The target is a short-chain dehydrogenase from the Bacteroidota/Chlorobiota group.

Target sequence: MGVVWITGASRGIGFATTEKFLSNGWQVVVLTRAIEKLEPLIEEYQGQLHICKLDLIQLDKVQLPNLPVDILINNAGALVNKPLSQVSIADLHKSYGVNVFGPYLLIQKLLPQFTEKAHIVNISSVGGIQGSLKFAGLSAYSSAKGAMNVLTECLQAEFEQETQWSFNALALGAVQTEMLKEAFPGLQAPLQPEQLSPFIFMFATTAHLVMRGKVLPVSMSTP

Starting nanobody, numbered sequentially along its chain: DVQLVESGGGLVQAGGSLRLSCAASGFTLDEGFMYWGRQAPGKGREWVSGIIFPSHVTDYAKSVKGRFTISRDNAKNTLYLQMNNLKPEDTALYYCARVEGGPGPKEYWGQGTQVTVSS

A model of the two together, with the target as the first chain:
Amino acid sequence: MGVVWITGASRGIGFATTEKFLSNGWQVVVLTRAIEKLEPLIEEYQGQLHICKLDLIQLDKVQLPNLPVDILINNAGALVNKPLSQVSIADLHKSYGVNVFGPYLLIQKLLPQFTEKAHIVNISSVGGIQGSLKFAGLSAYSSAKGAMNVLTECLQAEFEQETQWSFNALALGAVQTEMLKEAFPGLQAPLQPEQLSPFIFMFATTAHLVMRGKVLPVSMSTP
Amino acid sequence: DVQLVESGGGLVQAGGSLRLSCAASGFTLDEGFMYWGRQAPGKGREWVSGIIFPSHVTDYAKSVKGRFTISRDNAKNTLYLQMNNLKPEDTALYYCARVEGGPGPKEYWGQGTQVTVSS
């Protein structure tokens, strides 16, 4: 079985995806600032789960496990919901730091550990897609996810001729997560993280054979 | 054993339509990644369209987007490709494929069904 690296794994989509990979026999390296919700998984999946408590912006100060990267899922995100006039420089640092610089620096640091057919999956947003519907208050968040989408395409172009690596982005709509609740109290999203994690698992483990440099809007069918 | 059997090809005039079927056995369509590819005479294999289960996430090659539609029928364990407004450039052997995941994913192909579009 392979090794998957997941950021933002302590809650929401990241947690559900971590559990999905573990239950399918994968080794999982999680990069997260909070570890409390992961503790039950340590007991259940001894030997499979490797936890790195860290802030992605400070990767130079942290020793990462010397494990291969078959899959990297850049899921950590930060959502800023404020009118333009109220967005502080600290809000911008948070939004771009977590959503853009983190994935950029992590990919850069992990390059020597990428396996031959490594698949890098960036968890993005439909709000970052050119021409998509935009919402007031989300300029810092949606622009950062737009940058993530472009980064995905740029890295595929850069490595296309030299490697068999695949860089793809999954542009999600609303998912019922702690991040969504914090930014939009009372909003009910159509998807739970547990409904999405089977798709993320299947995409991450299969699609890189034929899909490269894609920014894919994700919708889940209803039965 | 995984088996994929394509059908529904044939000769059609430009502007016409065909519906290809891929009957699957040895697995269920509610899991995995499946796609349609094609190979024109003297050319390599070309991506056409794919669908990722358990979701309904689909993607299409630029040359067929808006004309072709991938779909499935889980009760019949069958994948479909509806091809509309066919062009001579669409002439090819069409095959369906299934990918099983892992660090080294495995592909399974059917033998294909011929589509010929006359001008």

All structures and outcomes are computed rather than measured, with each mutation judged by how a structure prediction model scores the interface.

## Trial 1: Ser55→Leu

Ser55, in the binder's CDR2, rests against target Phe199 and Met220. With leucine in its place, the modelled interface improves greatly, and the variant becomes the baseline. Leu55 lies against target Leu196 and Phe199, while binder Pro54 gains contact with Phe199 and binder Val57 leaves target Val218. A larger nonpolar side chain probably covers this hydrophobic patch better than a small hydroxyl group can.

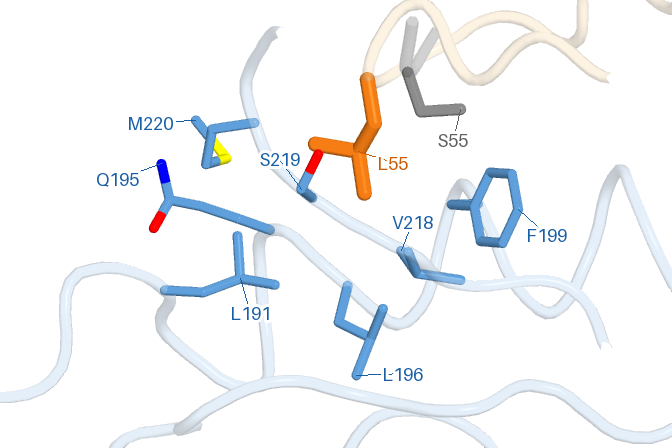
Ser55→Leu, with the old side chain in gray, the new one in orange and target residues, including Leu196, Phe199 and Met220, in blue. These views use one predicted model apiece and draw its polar contacts as dashes; the discussion ignores those that don't recur across predictions.

## Trial 2: Gly32→Tyr, Asp59→Ala and Lys106→Arg

Asp59 in CDR2 forms a salt bridge with target Lys214 and contacts Leu216, whereas Gly32 in CDR1 and Lys106 in CDR3 only graze target Met202 and Leu209, respectively. The three mutations leave the score essentially unchanged and are not kept. Ala59 loses the salt bridge, the other two positions remain peripheral, and binder Ile52 leaves target Met211. The salt bridge may be dispensable, although the accompanying mutations could mask its loss.

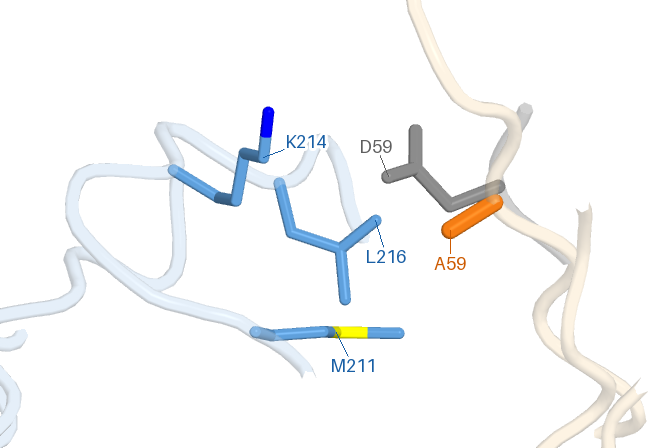
Asp59→Ala beside target Met211, Lys214 and Leu216.

## Trial 3: Glu107→Tyr

Glu107 in CDR3 lies against target Leu209. The tyrosine variant is far inferior by the score. Tyr107 still meets Leu209, but binder Pro54 loses target Pro198 and binder Val57 regains target Val218. These distant changes suggest a shift in the binder's seating, though the local contacts do not explain the penalty.

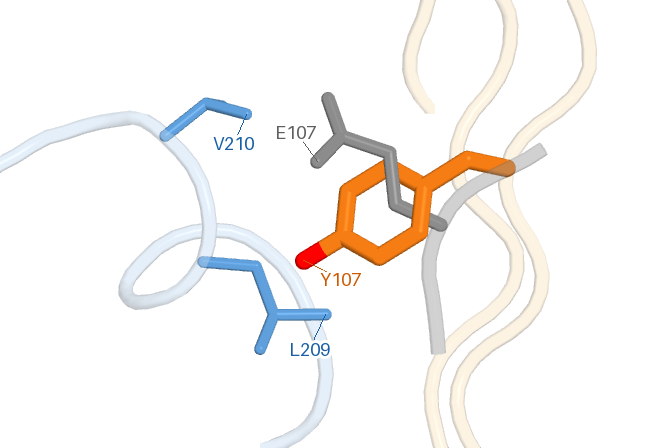
Glu107→Tyr beside target Leu209 and Val210.

## Trial 4: Gly102→Gln

Gly102 in CDR3 makes a hydrogen bond with target Thr205, backbone to backbone. Glutamine here makes the modelled interaction much weaker. The bond disappears and Gln102 meets target Met1 and Phe201. In CDR2, His56 and Val57 gain target Thr222 and Val218, while Pro54 loses target Pro198. Glycine may permit a backbone conformation that the hydrogen bond requires.

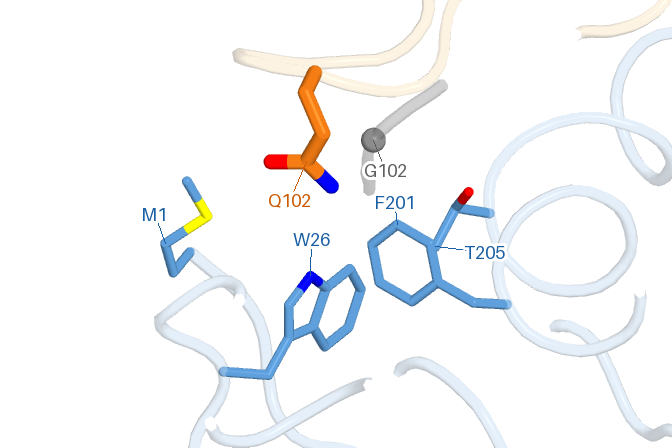
Gly102→Gln near target Met1, Phe201 and Thr205, with the old binder superimposed on the new pose.

## Trial 5: Leu55→Gly

This mutation removes the CDR2 side chain that covers target Leu196 and Phe199. The modelled interface deteriorates, so Leu55 stays. Gly55 only skims target Ser219, Met220 and Thr222. Binder His56 gains a backbone hydrogen bond to target Ser219 and binder Val57 reaches target Val218, but these apparently cannot replace leucine's hydrophobic packing.

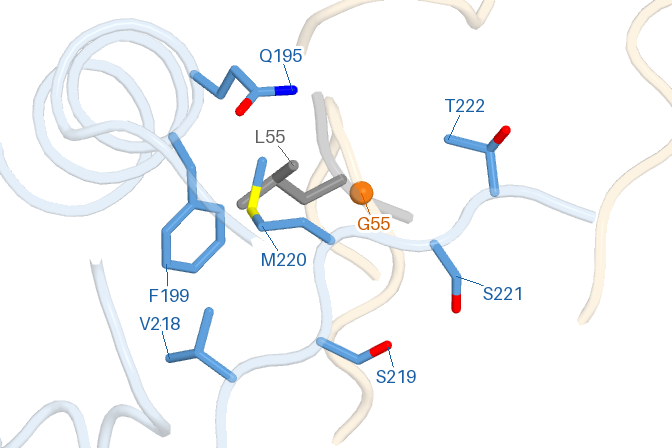
Leu55→Gly among target Phe199, Ser219, Met220 and Thr222.

## Trial 6: His56→Gly

His56 in CDR2 has no consistent contact with the target. The glycine variant is superior by the score and becomes the baseline, which now carries Leu55 and Gly56. Gly56 has no consistent partner either, so contacts do not account for the gain. Greater backbone freedom might help the loop seat its neighbours, Leu55 and Val57.

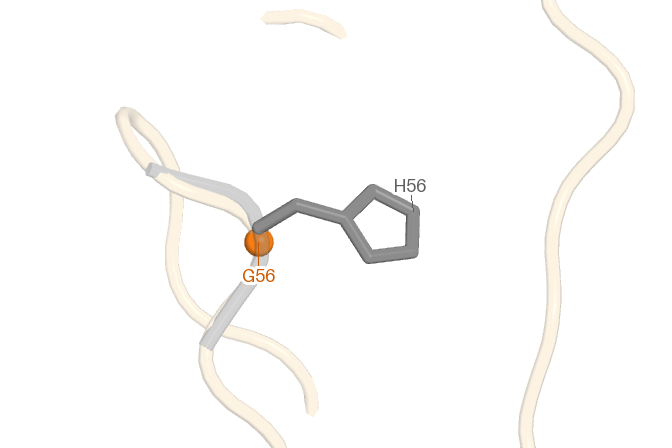
His56→Gly, with no target residue near enough to be drawn.

## Trial 7: Phe33→Met

Phe33 in CDR1 sits against target Thr206, Ala207, Val210 and Met211. With methionine, the modelled interaction is about as strong as before, and the baseline is retained. Met33 keeps these partners except Met211, while binder Pro103 and Pro105 lose target Asp70 and His208, respectively. A flexible hydrophobic side chain of similar size seems able to stand in for the ring.

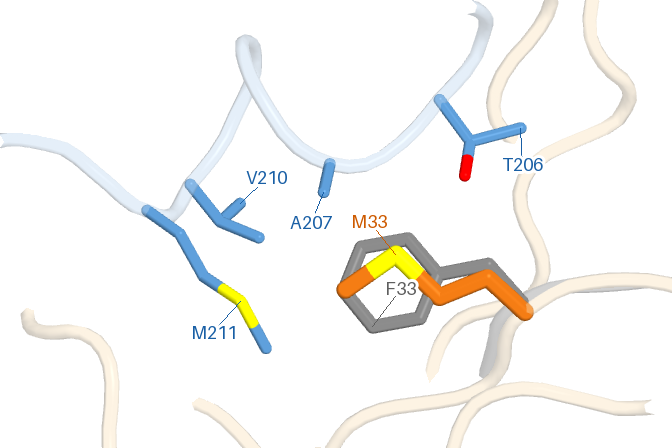
Phe33→Met beside target Thr206, Ala207, Val210 and Met211.

## Trial 8: Pro54→Met

Pro54 in CDR2 contacts Pro198 and Phe199 on a target helix. By the score, the methionine variant is far inferior. The binder can no longer be placed reliably, so no new contacts can be assigned. Proline's compact ring may both fit the helix surface and hold the loop in shape.

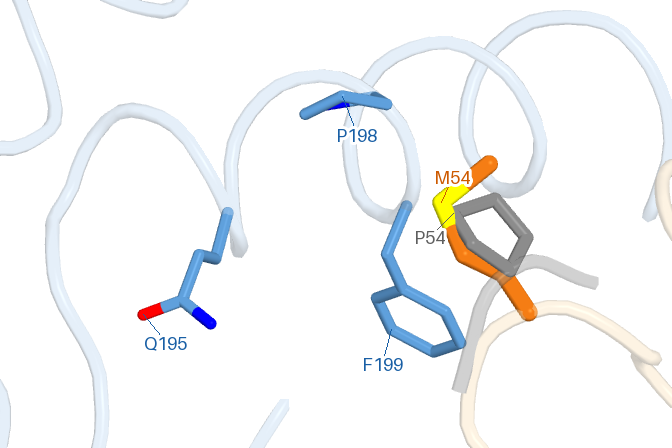
Pro54→Met with target Gln195, Pro198 and Phe199.

## Trial 9: Phe33→Pro

Proline replaces the CDR1 ring that spans target Thr206, Ala207, Val210 and Met211. The modelled interface deteriorates sharply, and the binder's position becomes uncertain. Unlike the tolerated methionine, proline has little reach and restricts the backbone, either of which could explain the loss.

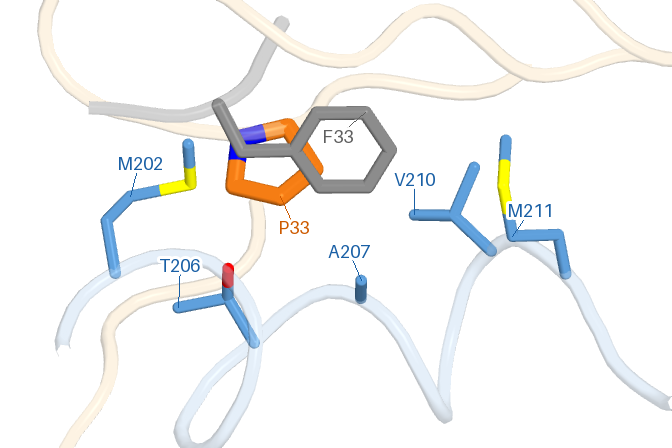
Phe33→Pro with target Thr206, Ala207, Val210 and Met211.

## Trial 10: Val57→Tyr

In the baseline, Val57 of CDR2 touches target Phe199 and Leu216. On mutation to tyrosine, the modelled interaction gets much weaker. Tyr57 keeps both partners, adds target Val218 and hydrogen-bonds to the backbone of target Pro217, while binder Ile52 loses target Met211. The added contacts do not explain the outcome, though the bulky ring may disturb the fit of CDR2.

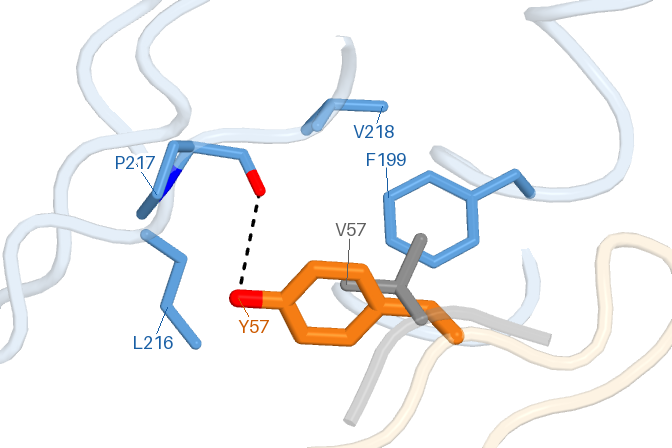
Val57→Tyr beside target Phe199, Leu216, Pro217 and Val218.

## Trial 11: Gly32→Val, Phe33→Tyr and Ile52→Leu

In CDR1, Gly32 grazes target Met202 and Phe33 covers the patch around target Val210; Ile52 in CDR2 contacts target Phe199, Met202, Phe203 and Met211. The combination proves far inferior by the score. Val32 and Tyr33 keep their predecessors' contacts, but Leu52 loses Met202 and Met211. Altered branching at position 52 or a hydroxyl group in a largely nonpolar patch could be responsible, but no single mutation is isolated.

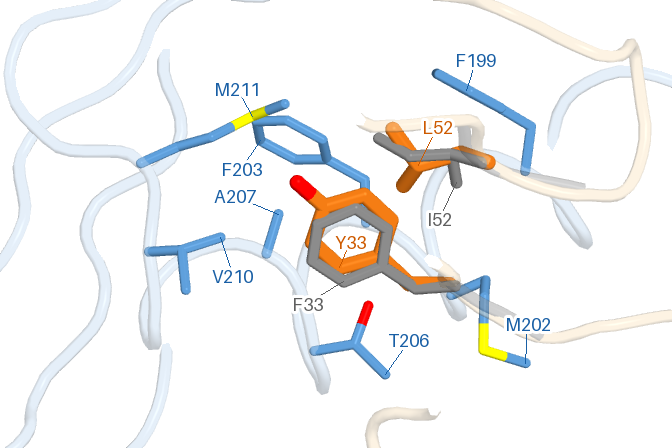
Ile52→Leu and Phe33→Tyr among target Phe199, Met202, Phe203, Val210 and Met211.

## Trial 12: Val99→Trp

Val99 in CDR3 nestles against target Thr206 and Leu209. Tryptophan weakens the modelled interaction severely, and no dependable arrangement of the complex emerges. The indole ring is probably too large for the space that valine occupies.

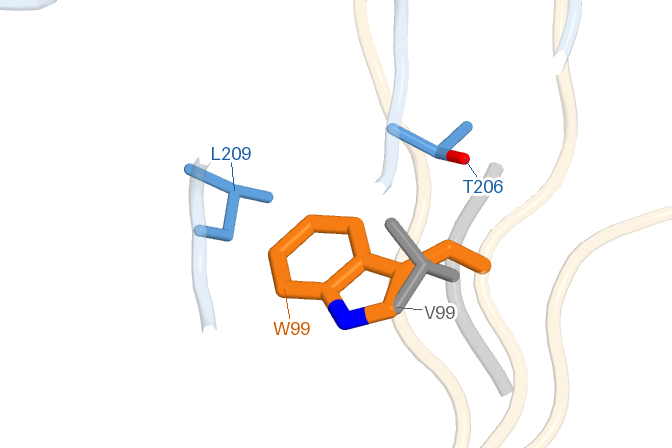
Val99→Trp with target Thr206 and Leu209.

## Trial 13: Gly101→Leu

Gly101 in CDR3 lightly brushes target Thr205 and Thr206. With leucine, the modelled interface deteriorates greatly. Leu101 reaches target Met202, but binder Gly102 loses its hydrogen bond to Thr205 and binder Pro103 leaves target Gly2 and Asp70. Accommodating a large side chain appears to displace the loop.

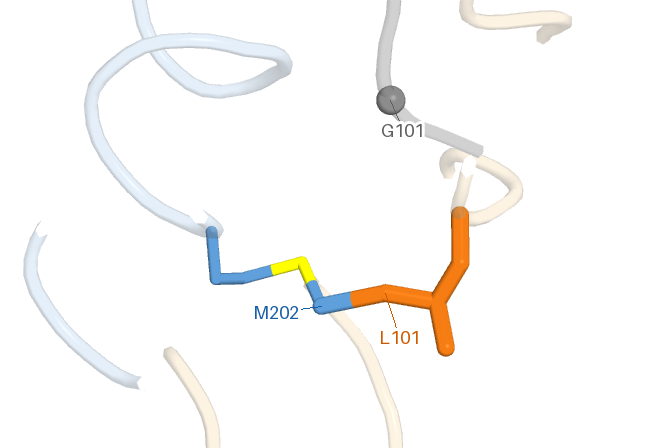
Gly101→Leu near target Met202, with the old binder superimposed on the new pose.

## Trial 14: Gly32→Tyr, Phe53→Leu and Pro54→Met

Gly32 in CDR1 and Phe53 in CDR2 make only marginal contact with target Met202, while Pro54 rests on target Pro198 and Phe199. Together, the mutations make the modelled interaction far weaker. Tyr32 stays marginal, Leu53 has no steady partner, Met54 exchanges Phe199 for Met202, and binder Ile52 loses target Met211. Pro54→Met is the likeliest cause, given its effect alone in trial 8, although the others may contribute.

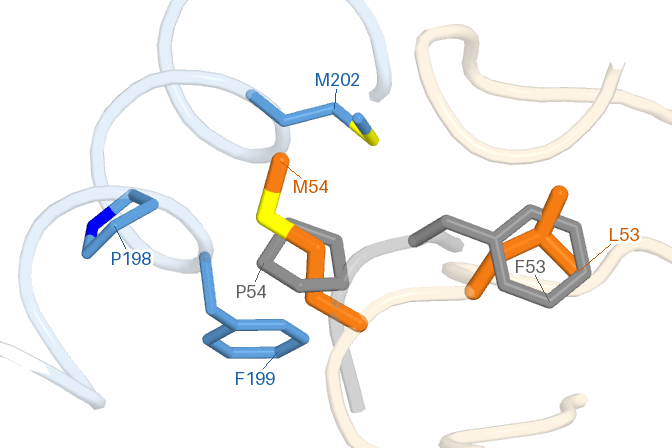
Pro54→Met and Phe53→Leu beside target Pro198, Phe199 and Met202.

## Trial 15: Gly102→Leu

Leucine replaces the CDR3 glycine whose backbone bonds to target Thr205. The variant is inferior to the baseline by the score. Leu102 meets target Phe201, but the hydrogen bond is gone and binder Pro103 leaves target Gly2, Trp26 and Asp70. Since polar glutamine and nonpolar leucine both break this bond, the requirement is probably one of size or backbone geometry.

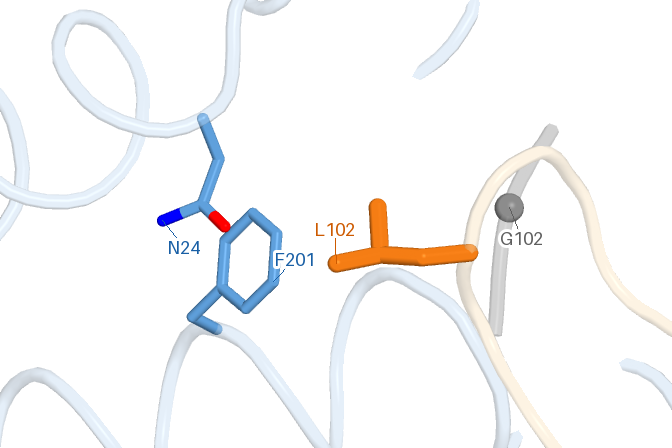
Gly102→Leu near target Asn24 and Phe201, with the old binder superimposed on the new pose.

## Trial 16: Glu100→Gln, Gly101→Ala and Gly104→Asn

Within CDR3, Glu100 grazes target Thr206, Gly101 grazes target Thr205 and Thr206, and Gly104 has no consistent partner. The modelled interface improves, and all three mutations enter the baseline. The new residues touch the target only lightly, Gln100 and Ala101 at the two threonines and Asn104 at Lys117. However, binder Pro103 gains a hydrogen bond from its backbone to target His208, and binder Glu31 now contacts target Met202. Replacing two glycines and removing a charge may settle the loop, but the individual contributions cannot be separated.

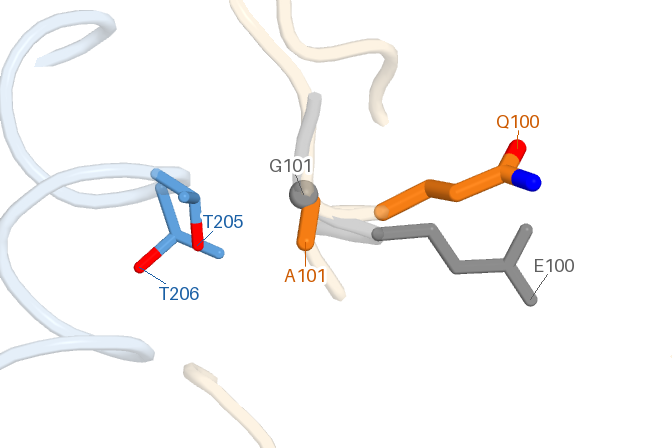
Gly101→Ala and Glu100→Gln beside target Thr205 and Thr206.

## Trial 17: Glu107→Tyr

Glu107, still against target Leu209, now becomes tyrosine in the altered CDR3. As in trial 3, the modelled interaction gets much weaker. Tyr107 keeps Leu209, but binder Val99 loses it, and the contacts just gained by binder Glu31 and Pro103 disappear. The penalty on both baselines suggests that the ring is poorly accommodated or that glutamate's charge matters.

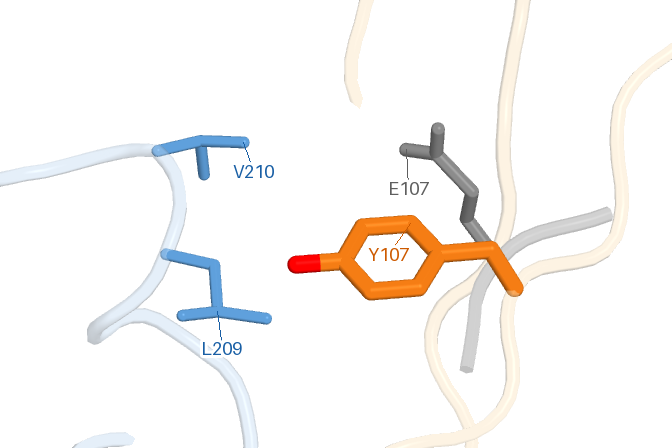
Glu107→Tyr with target Leu209 and Val210.

## What the predictions favor

The best design is the baseline from trial 16, which carries Ser55→Leu, His56→Gly, Glu100→Gln, Gly101→Ala and Gly104→Asn. It is far superior to the starting nanobody by the score, and its interface is predicted with confidence.

Final sequence: DVQLVESGGGLVQAGGSLRLSCAASGFTLDEGFMYWGRQAPGKGREWVSGIIFPLGVTDYAKSVKGRFTISRDNAKNTLYLQMNNLKPEDTALYYCARVQAGPNPKEYWGQGTQVTVSS

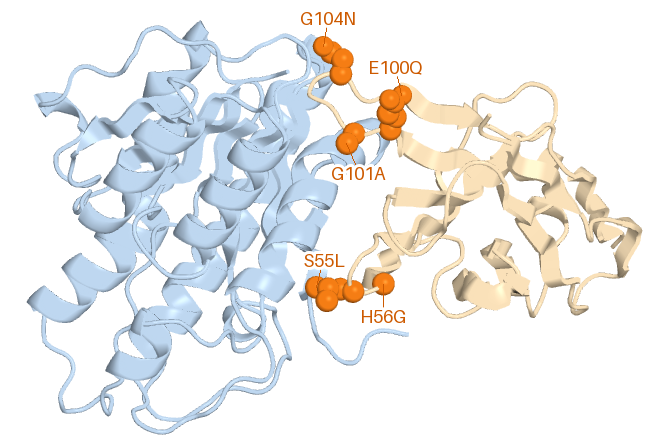
The final complex, with the target in pale blue, the binder in pale orange and the side chains that differ from the start as orange spheres.

The predictions favor closely fitted nonpolar side chains along the target's largely helical surface from Pro198 to Met211. Binder Ile52, Pro54, Leu55 and Val57 gather around target Phe199, with leucine preferred to serine or glycine at position 55 and glycine to histidine at 56. Binder position 33 accepts phenylalanine or methionine and covers target Val210 together with binder Tyr35 and Trp47, neither of which is varied. The salt bridge from binder Asp59 to target Lys214 persists but may be less important.

In CDR3, the predictions favor a compact valine at 99, glycine at 102 and glutamate over tyrosine at 107, with Gln100, Ala101 and Asn104 supported as a set. This loop appears to depend on its backbone hydrogen bonds to target Thr205 and His208 and on packing around target Leu209.

The substitutions to avoid in the binder are proline at 33, methionine at 54 and bulky residues at 57, 99, 101 or 102. Even when such a residue gains contacts of its own, the modelled interface tends to deteriorate as its neighbours lose theirs.